Student: The target is a HEPN domain-containing protein from Pseudomonadota, possibly just one domain of it: MADDLLAEKAVVIQRCLERIREKYDNDPAAFLVDQDRQDIAVLNILRACQACIDMGQILIRRRHLGLPKSSRDVFRLLQQAGIIEPDLGANL

The starting design is a 65-residue minibinder: MPSPEVRLFRRAFAAVLRELPPSSPSRAQLLEIARRKLRAADGGGPGSPSDKVSHFIELGERSLR

A model of the two together, with the target as the first chain:
Amino acid sequence: MADDLLAEKAVVIQRCLERIREKYDNDPAAFLVDQDRQDIAVLNILRACQACIDMGQILIRRRHLGLPKSSRDVFRLLQQAGIIEPDLGANL
Amino acid sequence: MPSPEVRLFRRAFAAVLRELPPSSPSRAQLLEIARRKLRAADGGGPGSPSDKVSHFIELGERSLR
């Protein structure tokens, strides 16, 4: 049950990354002149970032790691709990 | 031993960080366009969509160094 919600967010992320590759990486020249491609890629970048933040918030709630003060604070709490790799978190 | 939910999060987080950092001039251009379009829509304040994207770009740059 709980893993299903995180799995849904992970699937969202994979779909978003696929759409970014489709709209930008496959034809960067078209991206620069096509507002529709730009808008689709931008939306999927935001959705991927937000879904990742959402997953972090779910973990914080489940493990009682505190109350994040902002989306940036989510990752600090996860680093302090050892969920995010120590090397990445050393500078936060 | 590591819980399935933590492994799932770590995999998803790493995937986002690898795909968003400016690894080339072309990708840097994509991410700057994204930041500018979101900032135009939301004003760019703390916690805004454009701020969230900027944060992930910063995190990805740290992980690639």
């Amino acid at each position: 049950m709980a893993d299903d919600l995180l799995a849904e967010k992970a699937v969202v992320i994979q779909r978003c990354l696929e759409r970014i590759r489709e709209k930008y990486d496959n034809d960067p020249a078209a991206f620069l002149v096509d507002q529709d491609r730009q808008d689709i890629a931008v939306l999927n970048i935001l959705r991927a970032c937000q879904a990742c933040i959402d997953m972090g918030q779910i973990l914080i709630r489940r493990r009682h790691l505190g109350l994040p003060k902002s989306s940036r604070d989510v990752f600090r709490l996860l680093q302090q709990a050892g969920i995010i790799e120590p090397d990445l978190g050393a500078n936060l | 031993m590591p819980s399935p939910e933590v492994r799932l999060f770590r995999r998803a987080f790493a995937a986002v960080l690898r795909e968003l950092p400016p690894s080339s001039p072309s990708r840097a251009q994509l991410l700057e366009i994204a930041r500018r379009k979101l900032r135009a829509a939301d004003g760019g304040g703390p916690g805004s969509p454009s701020d969230k994207v900027s944060h992930f770009i910063e995190l990805g740059e740290r992980s690639l160094r």

How does it sit on the target?

Tutor: All structures here are modelled, and all binding effects are predicted from them rather than measured. The binder lays three helices against a largely helical surface. At the center, its F9, F13 and F56 cover a hydrophobic patch that includes target C49, C52, M55, F75 and I84. Binder helix 2 runs past target Y24, F31 and V42. Salt bridges line the edges, including those from binder E5 to target R62 and R63.

Student: Each candidate changes binder residues in the best design so far, the incumbent. What does R27K/R65L do?

Tutor: It scores level with the start, which stays the incumbent. In helix 2, K27 keeps the backbone hydrogen bond to target Y24 but loses arginine's salt bridge to target D25, suggesting that bridge is dispensable. Binder position 65 has no steady contact as either residue.

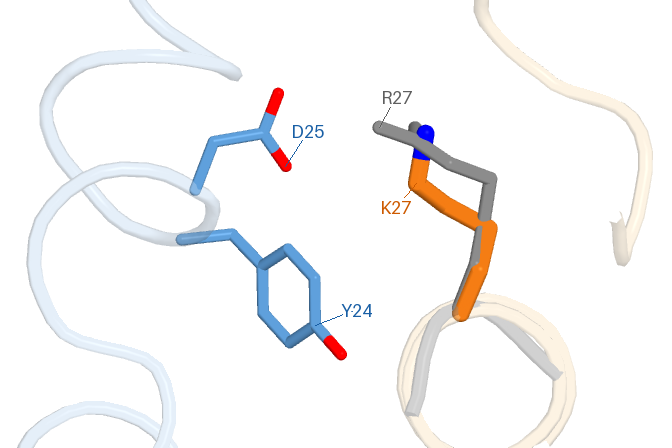
R27K beside target Y24 and D25, with the old side chain gray, the new one orange and target residues blue. Each close-up shows one of several predicted models, with close polar atoms joined by dashes; the description keeps to bonds found in a majority of the models.

Student: And R27K/S63A?

Tutor: The pair is computed to be neutral and is not kept. Binder K27 again lacks the bridge to target D25. In helix 3, S63 only grazes target L88, and alanine brushes target L88 and G89, so removing the hydroxyl alters little.

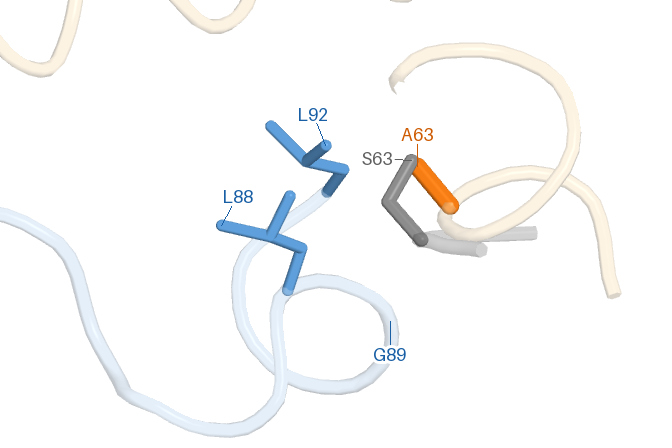
S63A near target L88, G89 and L92.

Student: How about E19K/L20E/L30Y/A34M?

Tutor: This candidate scores below the incumbent and is dropped. Reversing the charge at binder 19 removes a salt bridge to target R21. L20E trades hydrophobic contact with target I45 for a carboxylate near the target's acidic D25. Binder Y30 also loses target I45, although M34 reaches it. The charge changes are plausible culprits, but none is isolated.

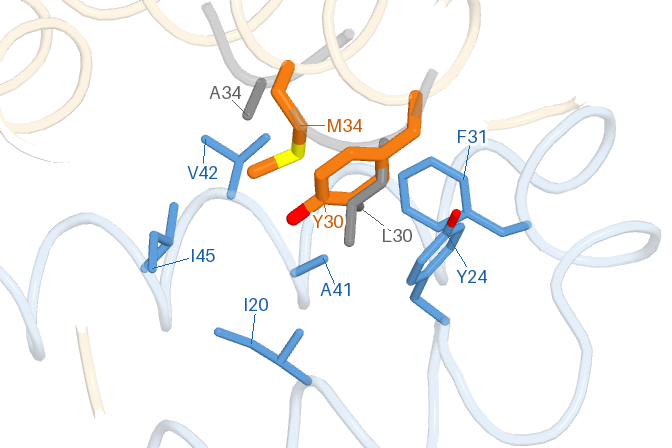
L30Y and A34M among target Y24, F31, A41, V42 and I45.

Student: What comes of R27K/G60S/S63A/L64I?

Tutor: It scores above the start, and all four changes enter the new incumbent. Binder K27 now lies against target I20 and Y24 while holding the bridge to D25. Binder S60 makes no steady contact, and A63 and I64 skim target G89 and L92. Since R27K/S63A is neutral, adding G60S and L64I seems to matter, but such faint contacts do not explain how.

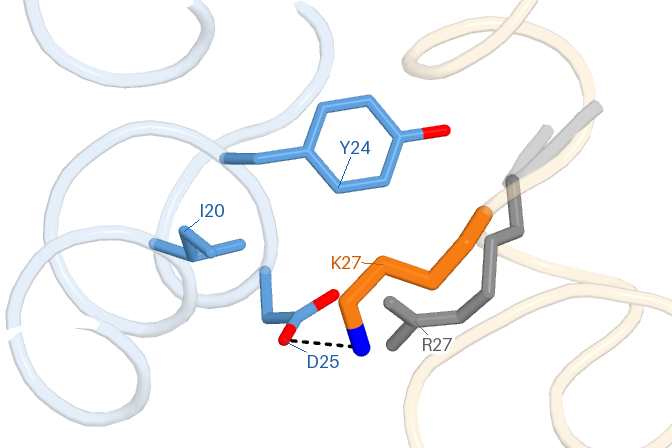
R27K with target I20, Y24 and D25.

Student: Where does V16F/L17V land?

Tutor: It is computed to be unfavorable, so the incumbent stands. In helix 1, V16 rests on target I13, whereas phenylalanine reaches target L17, A48, C49 and C52. Binder F13 loses target C52. The ring may crowd an occupied space, though L17V, with no steady target contact, could affect the binder's own packing.

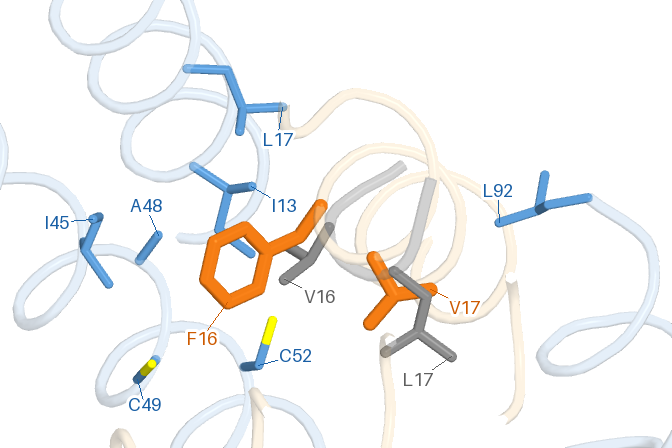
V16F and L17V with target I13, L17, A48, C49 and C52.

Student: What about L30Y/H55Y/F56V/S60W?

Tutor: That scores far below the incumbent and is discarded. Shrinking binder F56 to valine gives up target C52 and I53, probably leaving a hollow in the central patch. Binder Y30 loses target I45, Y55 adds a hydrogen bond to the backbone of target R72, and W60 finds no steady partner. F56V is a likely cause, but the others may contribute.

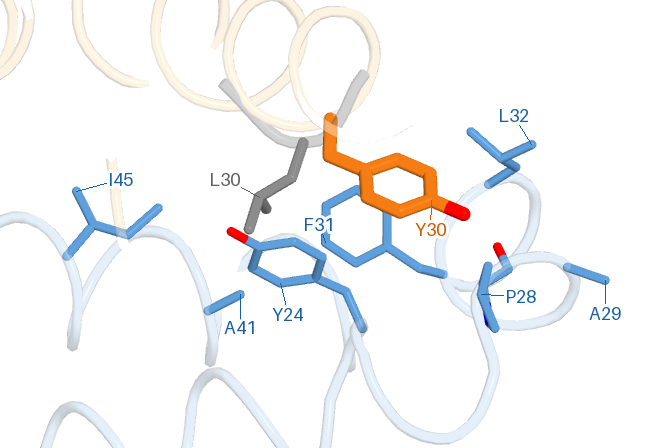
L30Y amid target Y24, F31, L32 and I45.

Student: And E5Y alone?

Tutor: The change is computed to be unfavorable and is not carried forward. Near the start of helix 1, glutamate pairs with target R62 and R63 and touches L6 and L59. Tyrosine lies against target D3 and L6 only. It removes the like-charge approach to D3, but that apparently cannot repay the lost salt bridges.

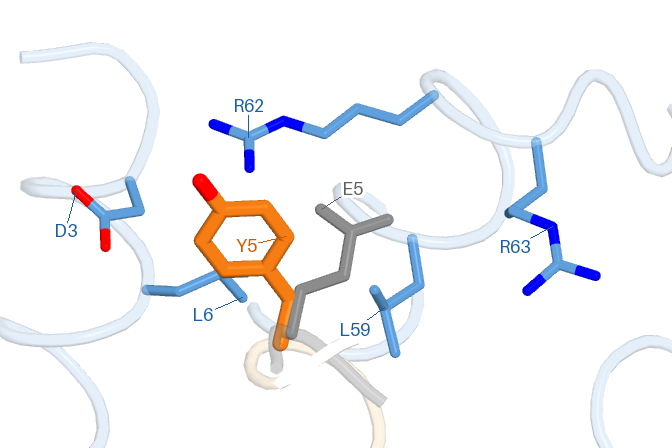
E5Y with target D3, L6, L59, R62 and R63.

Student: How does A12L/L17I fare?

Tutor: It scores far below the incumbent, which stays. In helix 1, L12 keeps alanine's contact with target M55 and adds target A10 and I13. Meanwhile binder L8 loses target A10, and binder F13 loses target C52. Leucine may be displacing its neighbors, or the beta-branched I17, without steady target contact, may suit the binder helix poorly.

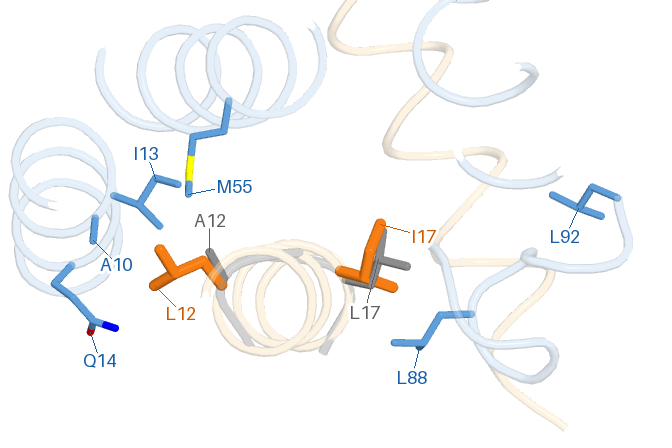
A12L and L17I with target A10, I13, Q14 and M55.

Student: What happens with P21R?

Tutor: It is computed to be favorable, making this candidate the incumbent. Proline, in the loop after helix 1, has no steady target contact, while arginine settles against target L92. Binder A14, E19 and A63 also gain contacts, with target L92, I20 and G89 respectively. No new salt bridge appears, so the benefit may come from arginine's long aliphatic stem or from freeing the loop of proline.

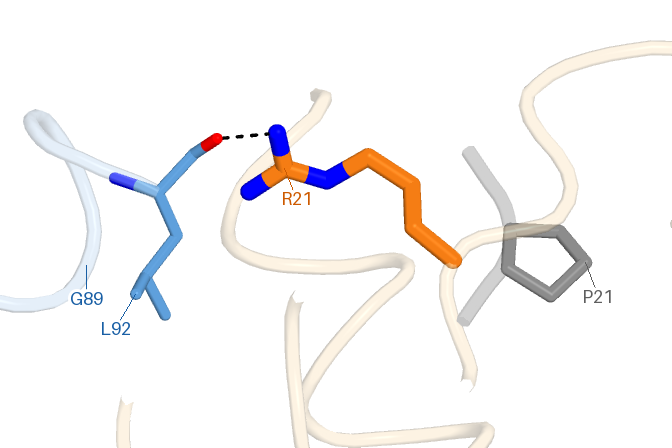
P21R near target G89 and L92.

Student: And Q29Y/K37L?

Tutor: The pair scores below the incumbent and is set aside. Either residue at binder 29 touches target L32. Farther along helix 2, K37 hydrogen-bonds to target Q35, leans on Q38 and pairs with D39, whereas leucine merely grazes target D39 and V42. That polar patch probably needs the charged amine.

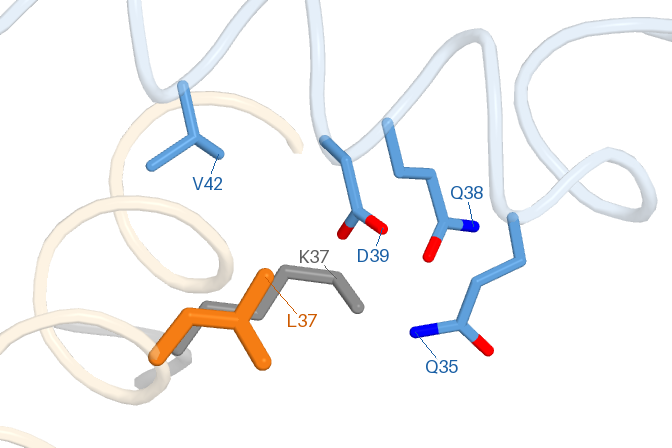
K37L beside target Q35, Q38, D39 and V42.

Student: What does F56K do?

Tutor: It is computed to be strongly unfavorable, so binder F56 stays. Lysine still reaches target C49 and F75 but, like valine, loses C52 and I53. Here the change stands alone. A flexible, charged chain seems a poor substitute for a broad ring in this nonpolar site, which strengthens the suspicion about F56V.

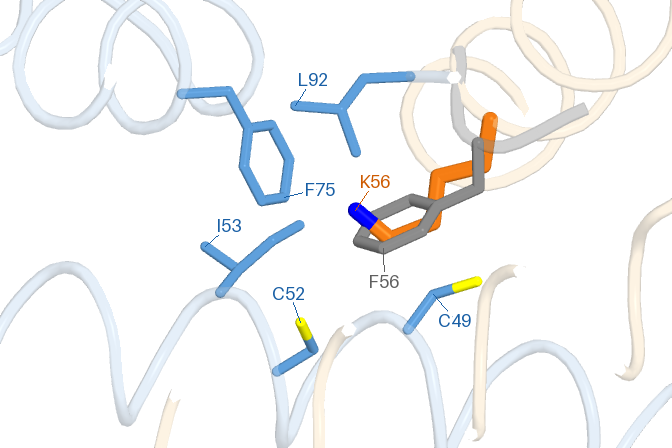
F56K among target C49, C52, I53 and F75.

Student: How about A12K/L30I?

Tutor: It scores about even, and the incumbent is unchanged. Binder K12 leaves target M55 for A10 and I13 and hydrogen-bonds to target Q14. Size alone therefore seems not to be the problem at position 12. Binder I30 keeps target Y24 and F31 but loses I45, so that same loss may not be what hurts the L30Y candidates.

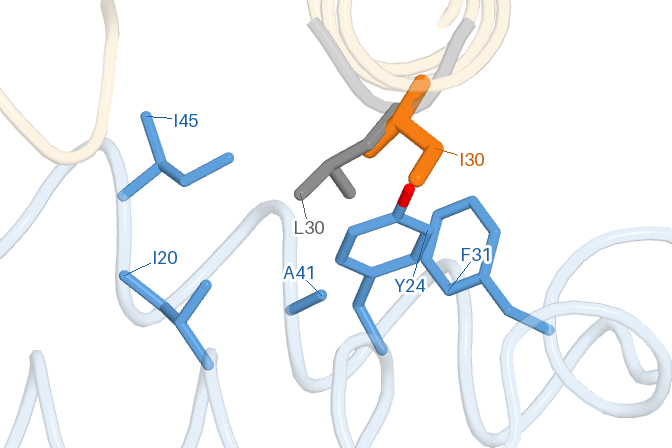
L30I with target Y24, F31 and I45.

Student: And E5W/I33V?

Tutor: This candidate scores below the incumbent and is dropped. In helix 2, V33 preserves isoleucine's contacts with target F31 and Q38. Binder W5 retains only target L6, giving up L59 and the bridges to R62 and R63. Together with E5Y, this suggests that the site values negative charge over aromatic surface.

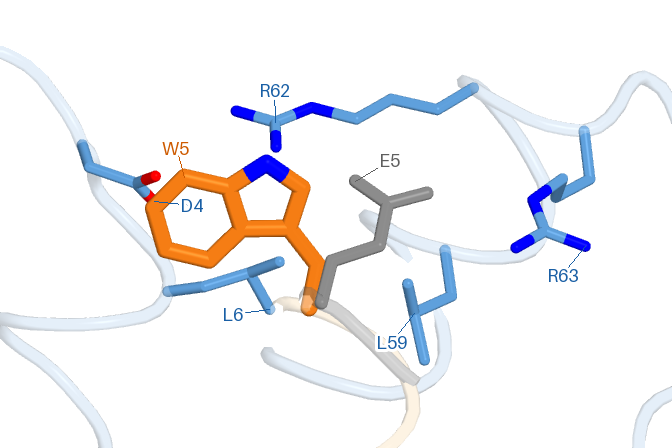
E5W near target L6, L59, R62 and R63.

Student: What comes of A12M/D51N/K52Y/V53F?

Tutor: The set is computed to be strongly unfavorable, and none of it is kept. Binder M12 and Y52 both touch more of the target than their predecessors. However, D51N removes the salt bridge to target R72, V53F loses target L46, and binder L30 and A34 lose target I45 and V42. Added bulk may unseat the helices, though its effect cannot be separated from the lost charge.

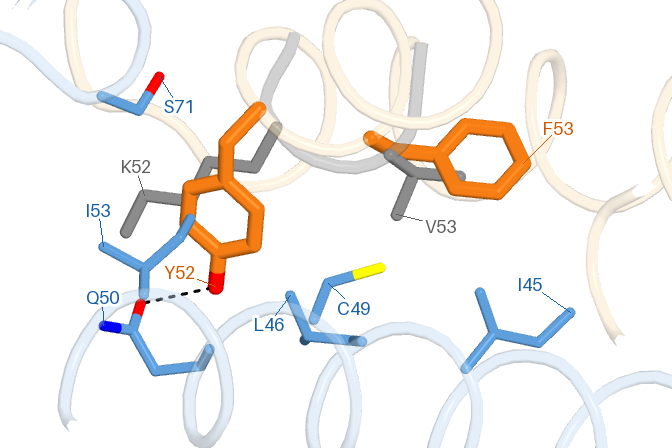
K52Y and V53F with target I45, L46, C49, Q50, I53 and S71.

Student: What about H55Y by itself?

Tutor: It is computed to be neutral, so histidine remains. Either ring, projecting from helix 3, rests against target R72 and F75. That makes H55Y an unlikely main cause of the large drop with L30Y/H55Y/F56V/S60W.

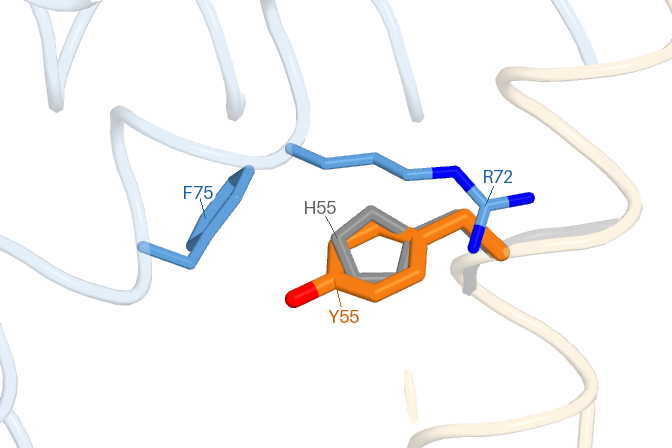
H55Y beside target R72 and F75.

Student: And E61K/A63S?

Tutor: It scores above the incumbent and replaces it. Binder position 61, in helix 3, has no steady target contact with either charge. A63S restores the original serine, exchanging contact with target G89 for a light touch on L88. The contacts do not explain the gain, and neither change can be credited alone.

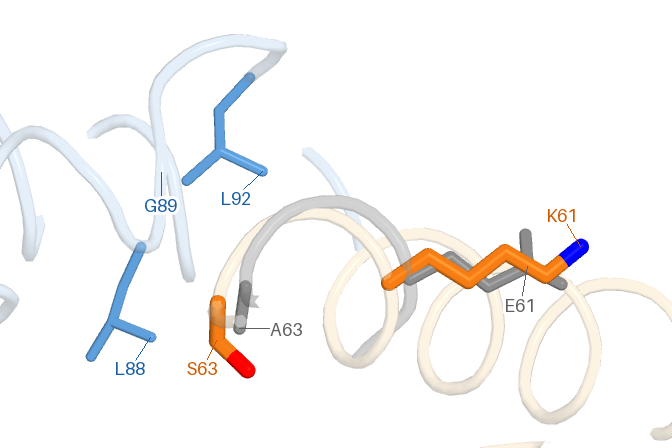
A63S and E61K with target L88, G89 and L92.

Student: Which design is best overall?

Tutor: That one, carrying P21R/R27K/G60S/E61K/L64I relative to the start. It scores far above the starting design, and its interface is predicted with confidence: MPSPEVRLFRRAFAAVLRELRPSSPSKAQLLEIARRKLRAADGGGPGSPSDKVSHFIELSKRSIR

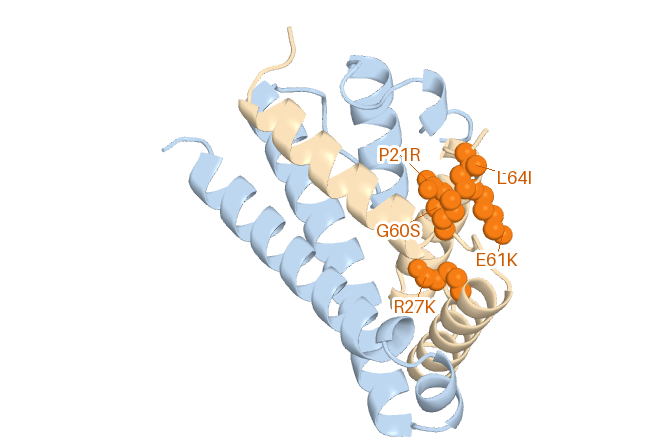
The final complex, with the target pale blue, the binder pale orange and side chains that differ from the start as orange spheres.

Student: So what does this target want from a binder?

Tutor: The predictions favor a hydrophobic center ringed by matching charges. The clearest requirement is phenylalanine at binder 56, over target C49, C52, I53 and F75. Binder F9 and F13 complete that center, although no candidate varies them. Around it, the predictions favor an acid at binder 5 facing target R62 and R63, probably lysine at 37 facing target D39, and less certainly an acid at 51 facing target R72.

The computed gains come at the margins, from arginine at binder 21 and from grouped changes mostly near the end of helix 3. Binder 55 accepts histidine or tyrosine. The predictions argue against shrinking or charging binder F56, and against trading the charges at 5 and 37 for aromatic or aliphatic groups. Candidates with larger hydrophobic residues at binder 12, 16 or 53 also score lower, always alongside other changes, so touching more of this target does not by itself improve predicted binding.